A minibinder against a polymerase beta nucleotidyltransferase domain

The target is a polymerase beta nucleotidyltransferase domain-containing protein, and the sequence used here may cover just one domain of it.

Target sequence: MEEVLKDVVDRIVKTVNPDKIILFGSRSKGKAGFNSDYDLLVLKSGINNRRALAQQLYKNLVDVPAAVDILVDTPEKIERYQTSQGLVYAEAAKGLVVYER

The variants descend from this 78-residue minibinder: MSELERLLAEALGISAEDAETVFFVIFKALIAAQRKPSGPVEVEVTLSDGSRLLITGRDDKDKDFMAYRIERRPPRLN

Structure prediction before any mutation:
Amino acid sequence: MEEVLKDVVDRIVKTVNPDKIILFGSRSKGKAGFNSDYDLLVLKSGINNRRALAQQLYKNLVDVPAAVDILVDTPEKIERYQTSQGLVYAEAAKGLVVYER
Amino acid sequence: MSELERLLAEALGISAEDAETVFFVIFKALIAAQRKPSGPVEVEVTLSDGSRLLITGRDDKDKDFMAYRIERRPPRLN
């Protein structure tokens, strides 16, 4: 696991204690180049306000020397959905699991 | 090719590579919509054949769901 990615994962875990973190996009497929974002799906049960949790995560990642994009939701959304939104989450869940409680 | 990428390729009549791009743009639009207090995020993507799509992402915070929409755009004039 890259040192930057490990640092990002460690900070997320300390901040919100998630159930799972999934890396998706170009870095999950080994196509990462310079300036590639870290695109992360952060799953945690019991979220009352997904935007507020995302804001908290971004605050604690402000000094990481990489672009980090985070989508926050509950693991139940992946399992419930046969909808087009659920297909998007199911595809993201095929990414690289970089943390699991 | 993922199921979503296959569905996008069939529905839009586009290549598998372009479908992968559209899929990624959908995620980026949803991520950006989640960060906003309200309102949609619109992202334009230009496909390999020069055609353009408008992708709209929305996070409905009151109803705890996210949605996206894909619209074809007319070709640009010179």
């Amino acid at each position: 696991m890259e040192e930057v990615l490990k640092d990002v994962v460690d900070r997320i875990v300390k901040t919100v204690n998630p159930d799972k973190i999934i890396l998706f996009g170009s870095r999950s497929k080994g196509k990462a180049g310079f300036n590639s974002d870290y695109d992360l799906l952060v799953l945690k049960s019991g979220i009352n306000n997904r935007r507020a949790l995302a804001q908290q995560l971004y605050k604690n990642l402000v000094d990481v020397p990489a672009a980090v994009d985070i989508l926050v939701d509950t693991p139940e959304k992946i399992e419930r959905y046969q909808t087009s939104q659920g297909l998007v989450y199911a595809e993201a869940a095929k990414g690289l699991v970089v943390y699991e409680r | 090719m993922s199921e979503l990428e296959r569905l996008l390729a069939e529905a839009l009549g586009i290549s598998a590579e372009d479908a992968e791009t559209v899929f990624f743009v959908i995620f980026k639009a949803l991520i950006a919509a989640q960060r906003k207090p309200s309102g949609p995020v619109e992202v334009e993507v230009t496909l390999s054949d020069g055609s353009r799509l408008l992708i709209t992402g929305r996070d409905d915070k009151d109803k705890d769901f996210m949605a996206y929409r894909i619209e074809r755009r007319p070709p640009r004039l010179n």

The site spans strands, helices and loops of the target. Its F24, I70, L71, V88 and Y89 offer nonpolar surface, while D37, D39 and D69 form an acidic group and E91 adds a negative charge on a helix. Other helical residues, R50, R51 and K77, supply positive charge. The binder meets this surface mainly with its second helix, the following loop and its second and third strands.

Nothing here is measured in the laboratory: structures and effects on binding alike are computed predictions. Each trial is compared with the parent, the best design up to that point. Mutations always refer to the binder.

1. Q34V replaces a glutamine in the second helix that lies against target L71 and V72 and hydrogen-bonds to the V72 backbone. Predicted binding is weaker, and the parent is kept. The variant has no reliable modelled placement, so its contacts are unknown. Valine is shorter and has no amide, which makes the missing hydrogen bond a plausible cause.

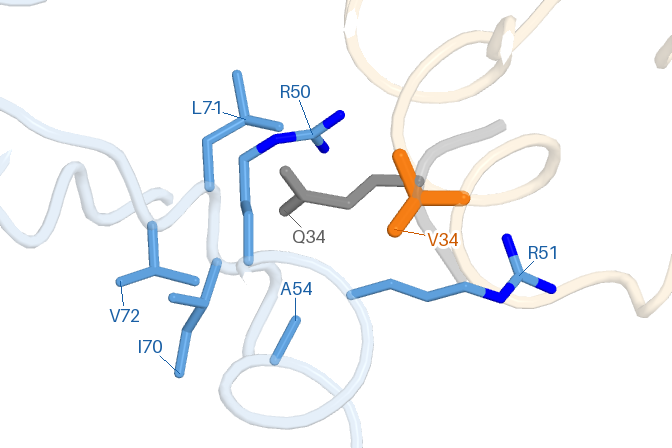
Q34V beside target R50, R51, A54, I70, L71 and V72, with the old side chain gray, the new one orange and target residues blue. Here and below, any dashes link polar atoms that lie close in one sampled model; the text follows the consensus of the predictions, so the two can differ.

2. F27Y, K28H, Q34N and D59Q are made together. In the parent, F27 rests on target F24, L71, V88 and A92, and K28 pairs with target D37, D39 and D69. Binder Q34 meets target L71 and V72, and binder D59 pairs with target R50. The result is a large predicted loss, and the set is dropped. No dependable complex emerges. Weakened charge pairing may contribute, but no single mutation can be blamed.

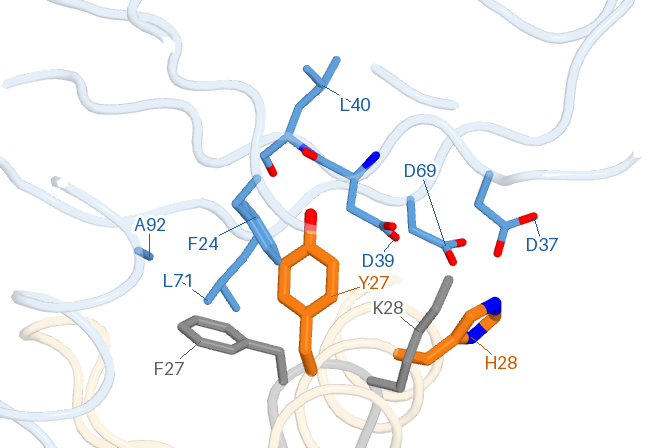
F27Y and K28H, overlaid on the parent's pose, near target F24, D37, D39, D69, L71 and A92.

3. R58D reverses the charge of a second-strand residue that has no lasting contact with the target. The calculation favors it, and it becomes the parent. D58 forms a salt bridge with target R51, so an acid probably suits a basic neighborhood that would repel arginine. Elsewhere, binder R35 pairs with target D69, and the backbones of binder K36 and G39 bond to target Q55 and R51, respectively. Binder D64 gives up its bridges to target R50 and K77.

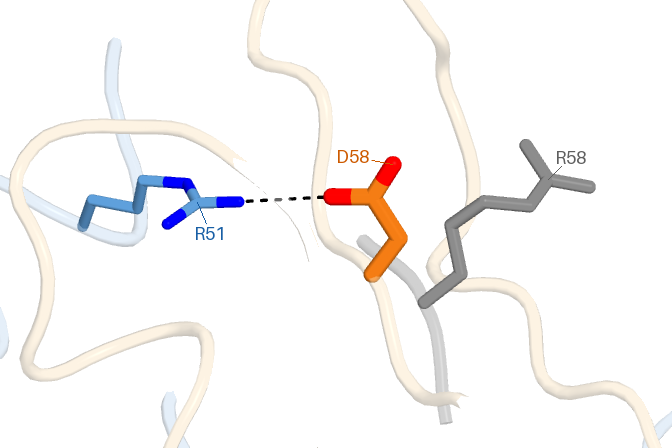
R58D with target R51.

4. E3Y, F24Y, S38Q and G39D alter both helices and the loop after them. Binder E3 has no steady partner, and binder F24 touches target D39. In the loop, S38 grazes target R51 and G39 bonds to it through the backbone. The variant is predicted to bind much worse and is set aside. Its position on the target is uncertain. Losing glycine could strain the loop, though the accompanying mutations leave the cause open.

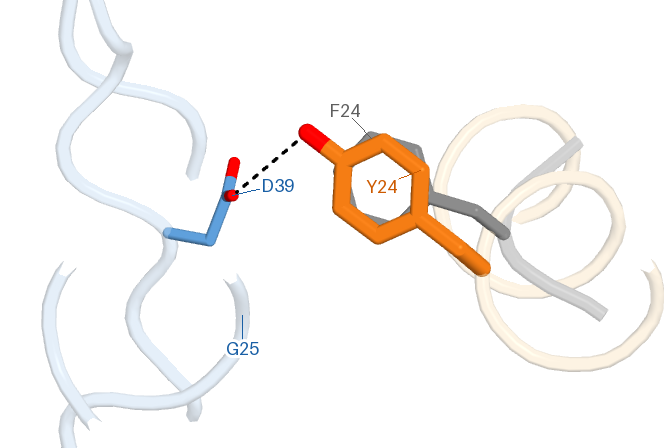
The binder's F24Y with target G25 and D39.

5. F23R exchanges a second-helix phenylalanine that lies on target V88 and E91. A large predicted gain follows, and the mutation is carried forward. R23 only brushes target E91, while binder F24 gains contact with target S28, K31 and A32, and binder K28 loses its bridge to target D37. A positive side chain may suit the nearby glutamate better than a ring does, but so light a contact does not explain the size of the effect.

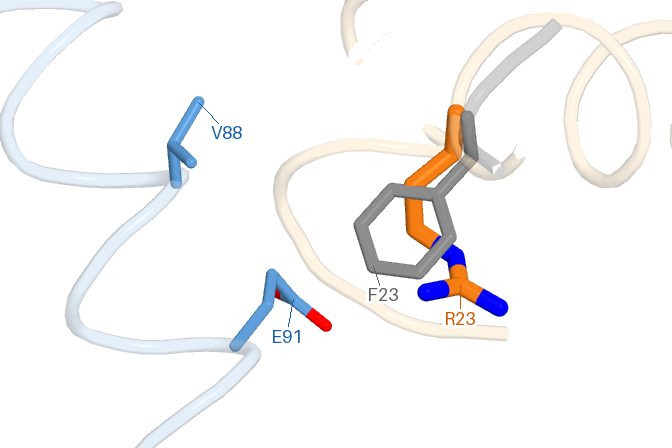
F23R with target V88 and E91.

6. R35L, G39D, F65L and Y68D are combined. Binder R35 leans on target Y58, and the G39 backbone bonds to target R51. In the third strand, F65 covers target K77 and Y89, and Y68 covers target S84 and V88. The combination is strongly disfavored by the calculation, so the parent stands. With no trustworthy structure to inspect, one can only suggest that stripping rings from the strand and adding acids spoils the fit.

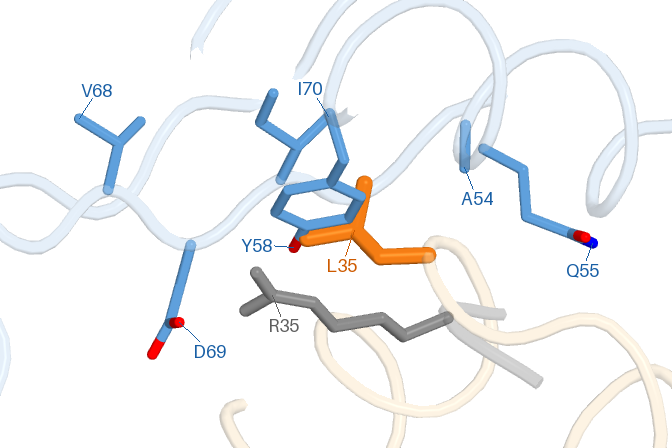
R35L, overlaid on the parent's pose, near target A54, Q55, Y58 and D69.

7. R35I changes only the second-helix arginine that leans on target Y58. Predicted binding is much weaker, and arginine stays. I35 still touches target Y58 and adds a backbone hydrogen bond to target R51, while binder F24 leaves target S28, K31 and A32. The local contacts give no clear explanation. The position may need arginine's reach or charge, or may tolerate a branched side chain poorly.

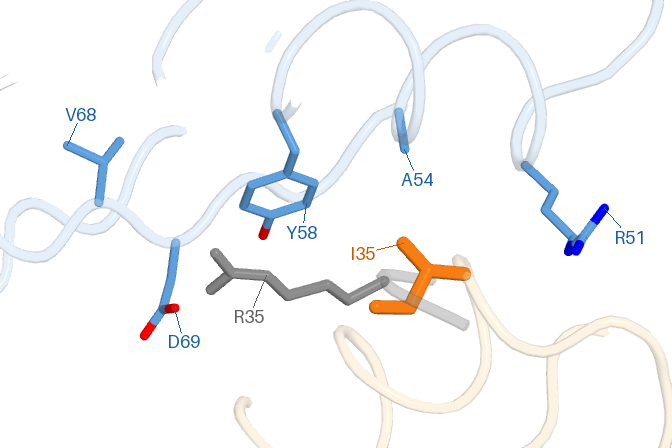
R35I with target R51, A54, Y58, V68 and D69.

8. K28R replaces a second-helix lysine that pairs with target D39 and D69, hydrogen-bonds to target S36 and touches target F34. Predicted binding is essentially unchanged, and the parent is retained. R28 keeps the salt bridges and the packing but lacks the hydrogen bond. Positive charge therefore seems to matter more here than the shape of the group carrying it.

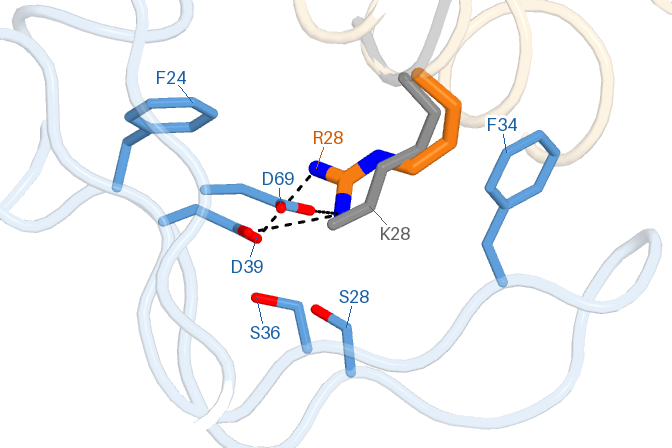
K28R with target F34, S36, D39 and D69.

9. E20L, F24W and I31F in the second helix accompany F65I in the third strand. Binder E20 pairs with target K31, and binder F24 touches target S28, K31, A32 and F34. Binder I31 sits on target D69 and L71, and binder F65 on target K77 and Y89. The variant is predicted to bind better, and all four mutations pass into the parent. L20 and W24 make no steady contact. F31 extends its position's contacts to target F24, D39 and I70, while I65 adds target Y81 and L87. This broader packing may outweigh what is lost, although the trial cannot divide the credit.

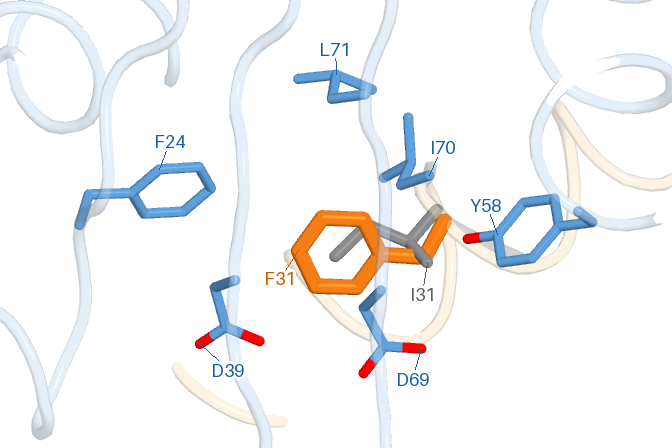
I31F with target F24, D39, Y58, D69, I70 and L71.

10. F27V, F31N, A33N and Q34Y all fall in the second helix. Binder F27 touches target F24, V88 and E91, and binder F31 spans target F24, D39 and D69 through L71. The binder's A33 backbone bonds to target R51, and its Q34 meets target L71 and V72. The predicted loss is large, and none of these mutations is kept. The complex cannot be modelled with confidence. Removing both phenylalanines plausibly empties much of the nonpolar interface.

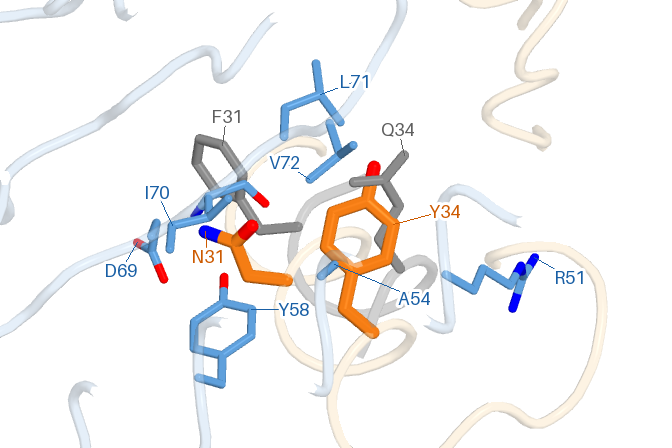
Q34Y and F31N, overlaid on the parent's pose, near target R51, Y58, D69, I70, L71 and V72.

11. F31I restores isoleucine where the parent's ring spans target F24, D39, D69, I70 and L71. The calculation disfavors the reversal, so phenylalanine remains. I31 holds on to target D69, I70 and L71 but falls short of target F24 and D39. This isolates one mutation from trial 9 and suggests that the ring's reach contributes to that predicted gain.

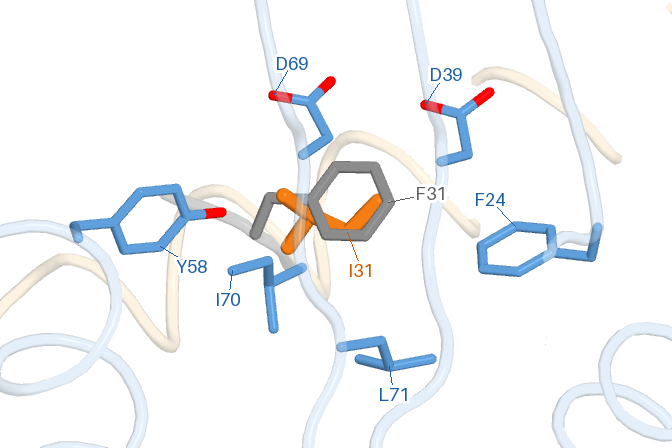
F31I with target F24, D39, Y58, D69, I70 and L71.

12. E3L, R23D, F31Y and D58T are applied at once. Binder E3 skims target Q85 and K94, and binder R23 now pairs with target E91, despite lying near target K29. Binder F31 covers target F24, D39 and D69 through L71, and binder D58 pairs with target R51. Predicted binding is far weaker, and the parent is unchanged. The binder shifts on the target: D23 sits near the like-charged target E91, Y31 touches only target D69 and I70, and L3 and T58 lack steady partners. Repulsion, lost charge pairing and reduced packing may all contribute.

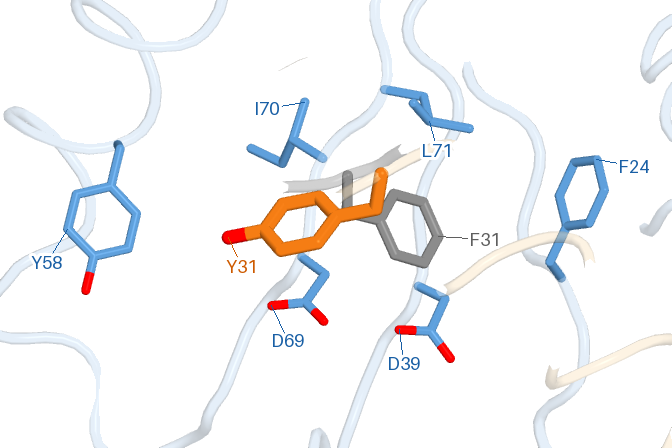
F31Y with target F24, D39, Y58, D69, I70 and L71.

13. F27H substitutes histidine for the second-helix ring resting on target F24, V88 and E91. This brings a large predicted loss and is not adopted. H27 retains only target V88, while binder Y68 loses that same partner and binder S2 loses its hydrogen bond to target E91. A smaller, more polar ring is probably a poor cover for this largely nonpolar patch.

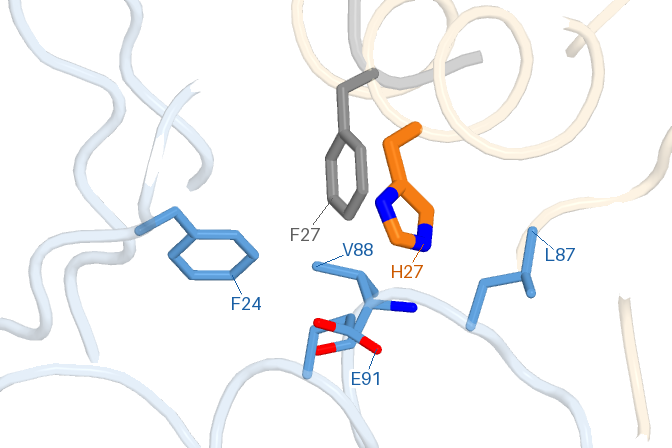
F27H with target F24, L87, V88 and E91.

14. D59T replaces the second-strand aspartate that bridges target R50 and R51. The variant is predicted to bind worse, and aspartate is kept. T59 hydrogen-bonds to target R51, but a neutral hydroxyl apparently cannot stand in for a negative charge beside these arginines.

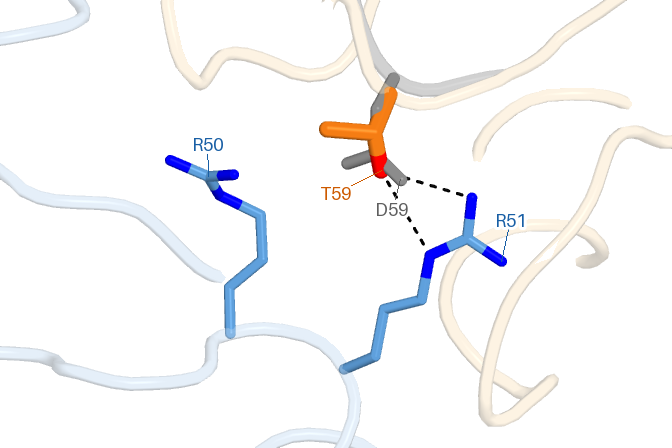
D59T with target R50 and R51.

15. K36G removes the side chain of a loop residue whose backbone bonds to target R51. The outcome is a predicted loss, leaving the parent in place. G36 keeps that bond and adds another to target Q55, yet binder S38, G39 and D58 all lose their links to target R51. Glycine may loosen a loop that helps hold the arginine in position.

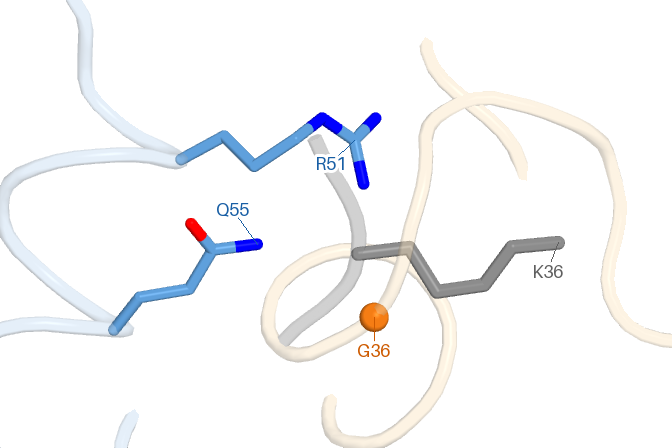
K36G with target R51 and Q55.

16. F31L puts leucine in place of the ring lying across target F24, D39, D69, I70 and L71. Predicted binding is weaker, and the parent carries on. L31 keeps these partners except target D39, and binder R23 no longer lies against target E91. Together with trial 11, this suggests that a broad, flat ring fills the space better than either aliphatic side chain.

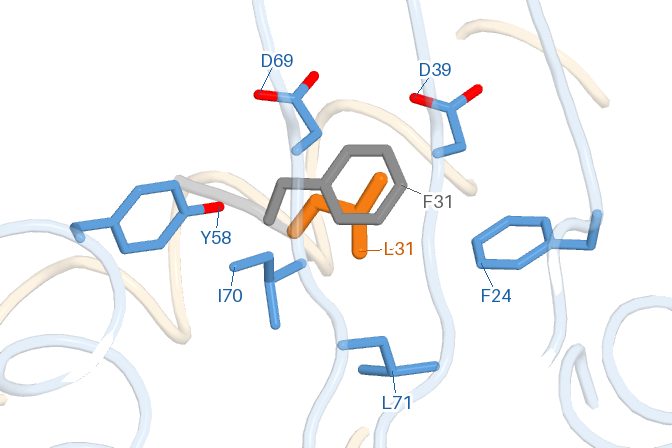
F31L with target F24, D39, Y58, D69, I70 and L71.

17. D59W places tryptophan at the strand position that pairs with target R50 and R51. The calculation strongly disfavors it, and it is discarded. W59 makes only glancing contact with those arginines. Like threonine it lacks the charge, but it also forms no hydrogen bond to them and is much bulkier, which may account for the larger penalty.

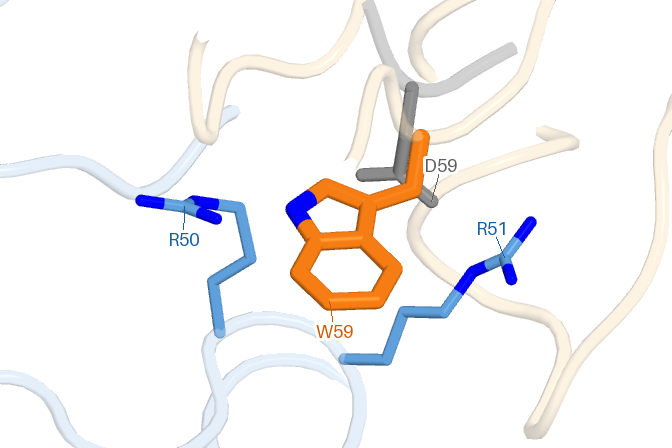
D59W with target R50 and R51.

18. K63P changes a loop lysine, just before the third strand, that touches target Y81. The variant is predicted to bind much worse, so lysine stays. P63 touches both Y81 and Y89 of the target, but neighboring binder D64 loses its bridge to target R50 and its packing against target K77. Proline's constrained backbone may misalign the start of the strand.

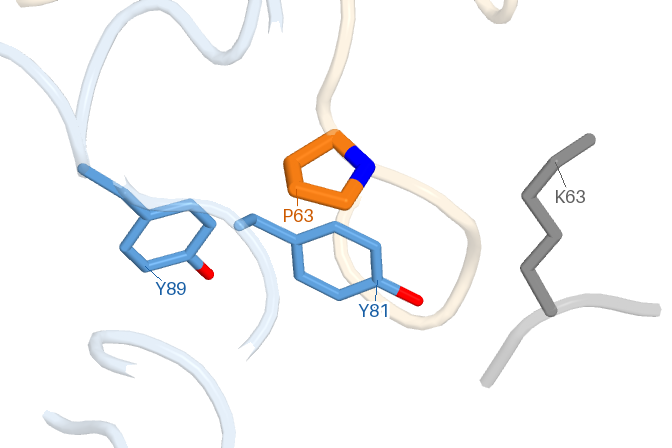
K63P with target Y81 and Y89, the parent overlaid on the variant's pose.

19. L30K, A33E, P37Y and I65F are introduced together. Binder L30 rests on target V88, the A33 backbone bonds to target R51, and binder P37 lightly touches target R51 and Q55. Binder I65 sits among target K77, Y81, L87 and Y89. A large predicted loss results, and the parent is retained. No reliable arrangement is found. A lysine facing nonpolar target V88 is one possible cause, but its effect cannot be separated from the others.

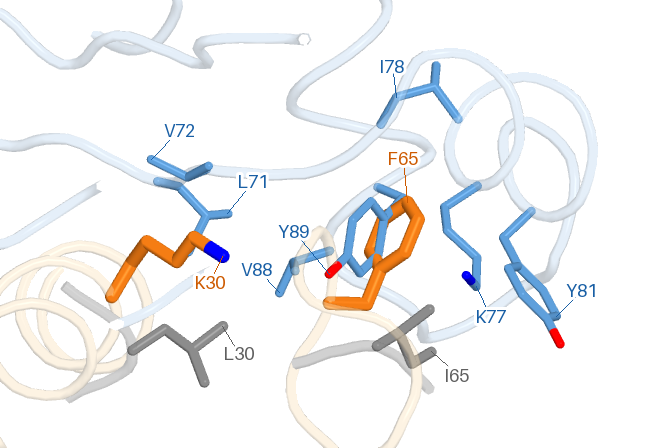
I65F and L30K, overlaid on the parent's pose, near target L71, K77, Y81, V88 and Y89.

The best design of the series is the variant from trial 9, which differs from the start by E20L, F23R, F24W, I31F, R58D and F65I. It is predicted to bind far better than the starting design, and its interface is modelled with confidence.

Final sequence: MSELERLLAEALGISAEDALTVRWVIFKALFAAQRKPSGPVEVEVTLSDGSRLLITGDDDKDKDIMAYRIERRPPRLN

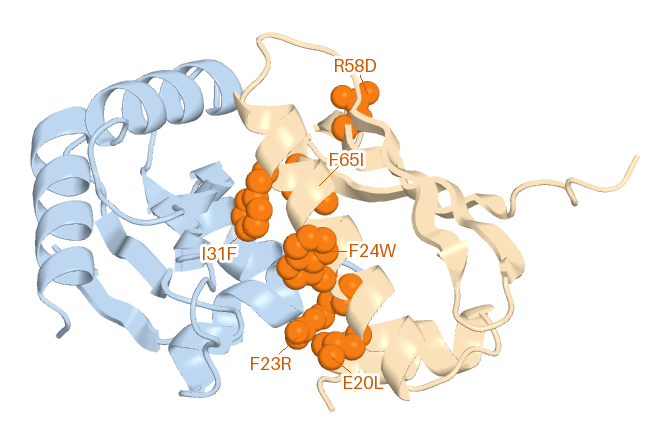
The whole final complex, with the target pale blue, the binder pale orange and the side chains that differ from the start as orange spheres.

Against this target, the predictions favor a second helix that presents phenylalanine at positions 27 and 31, the first over target F24 and V88 and the second reaching from target F24 to L71. Glutamine is preferred to valine at binder position 34, where it bonds to the target V72 backbone, and arginine to isoleucine at 35, beside target Y58. Binder L30, I65, M66 and Y68 extend the modelled packing, though none is tested alone.

The predictions also favor matching the target's charges. Binder position 23 does best with arginine, near target E91, and position 28 accepts lysine or arginine against the acidic group around target D69. Aspartates at binder positions 58 and 59 suit the target's R50 and R51 patch, which the backbone of binder loop residues 36, 38 and 39 also engages. The changes to avoid, by these calculations, are a smaller polar ring at binder position 27, an aliphatic side chain at 31, a neutral residue at 59, and glycine at 36 or proline at 63, where an added local contact comes with the loss of interactions nearby.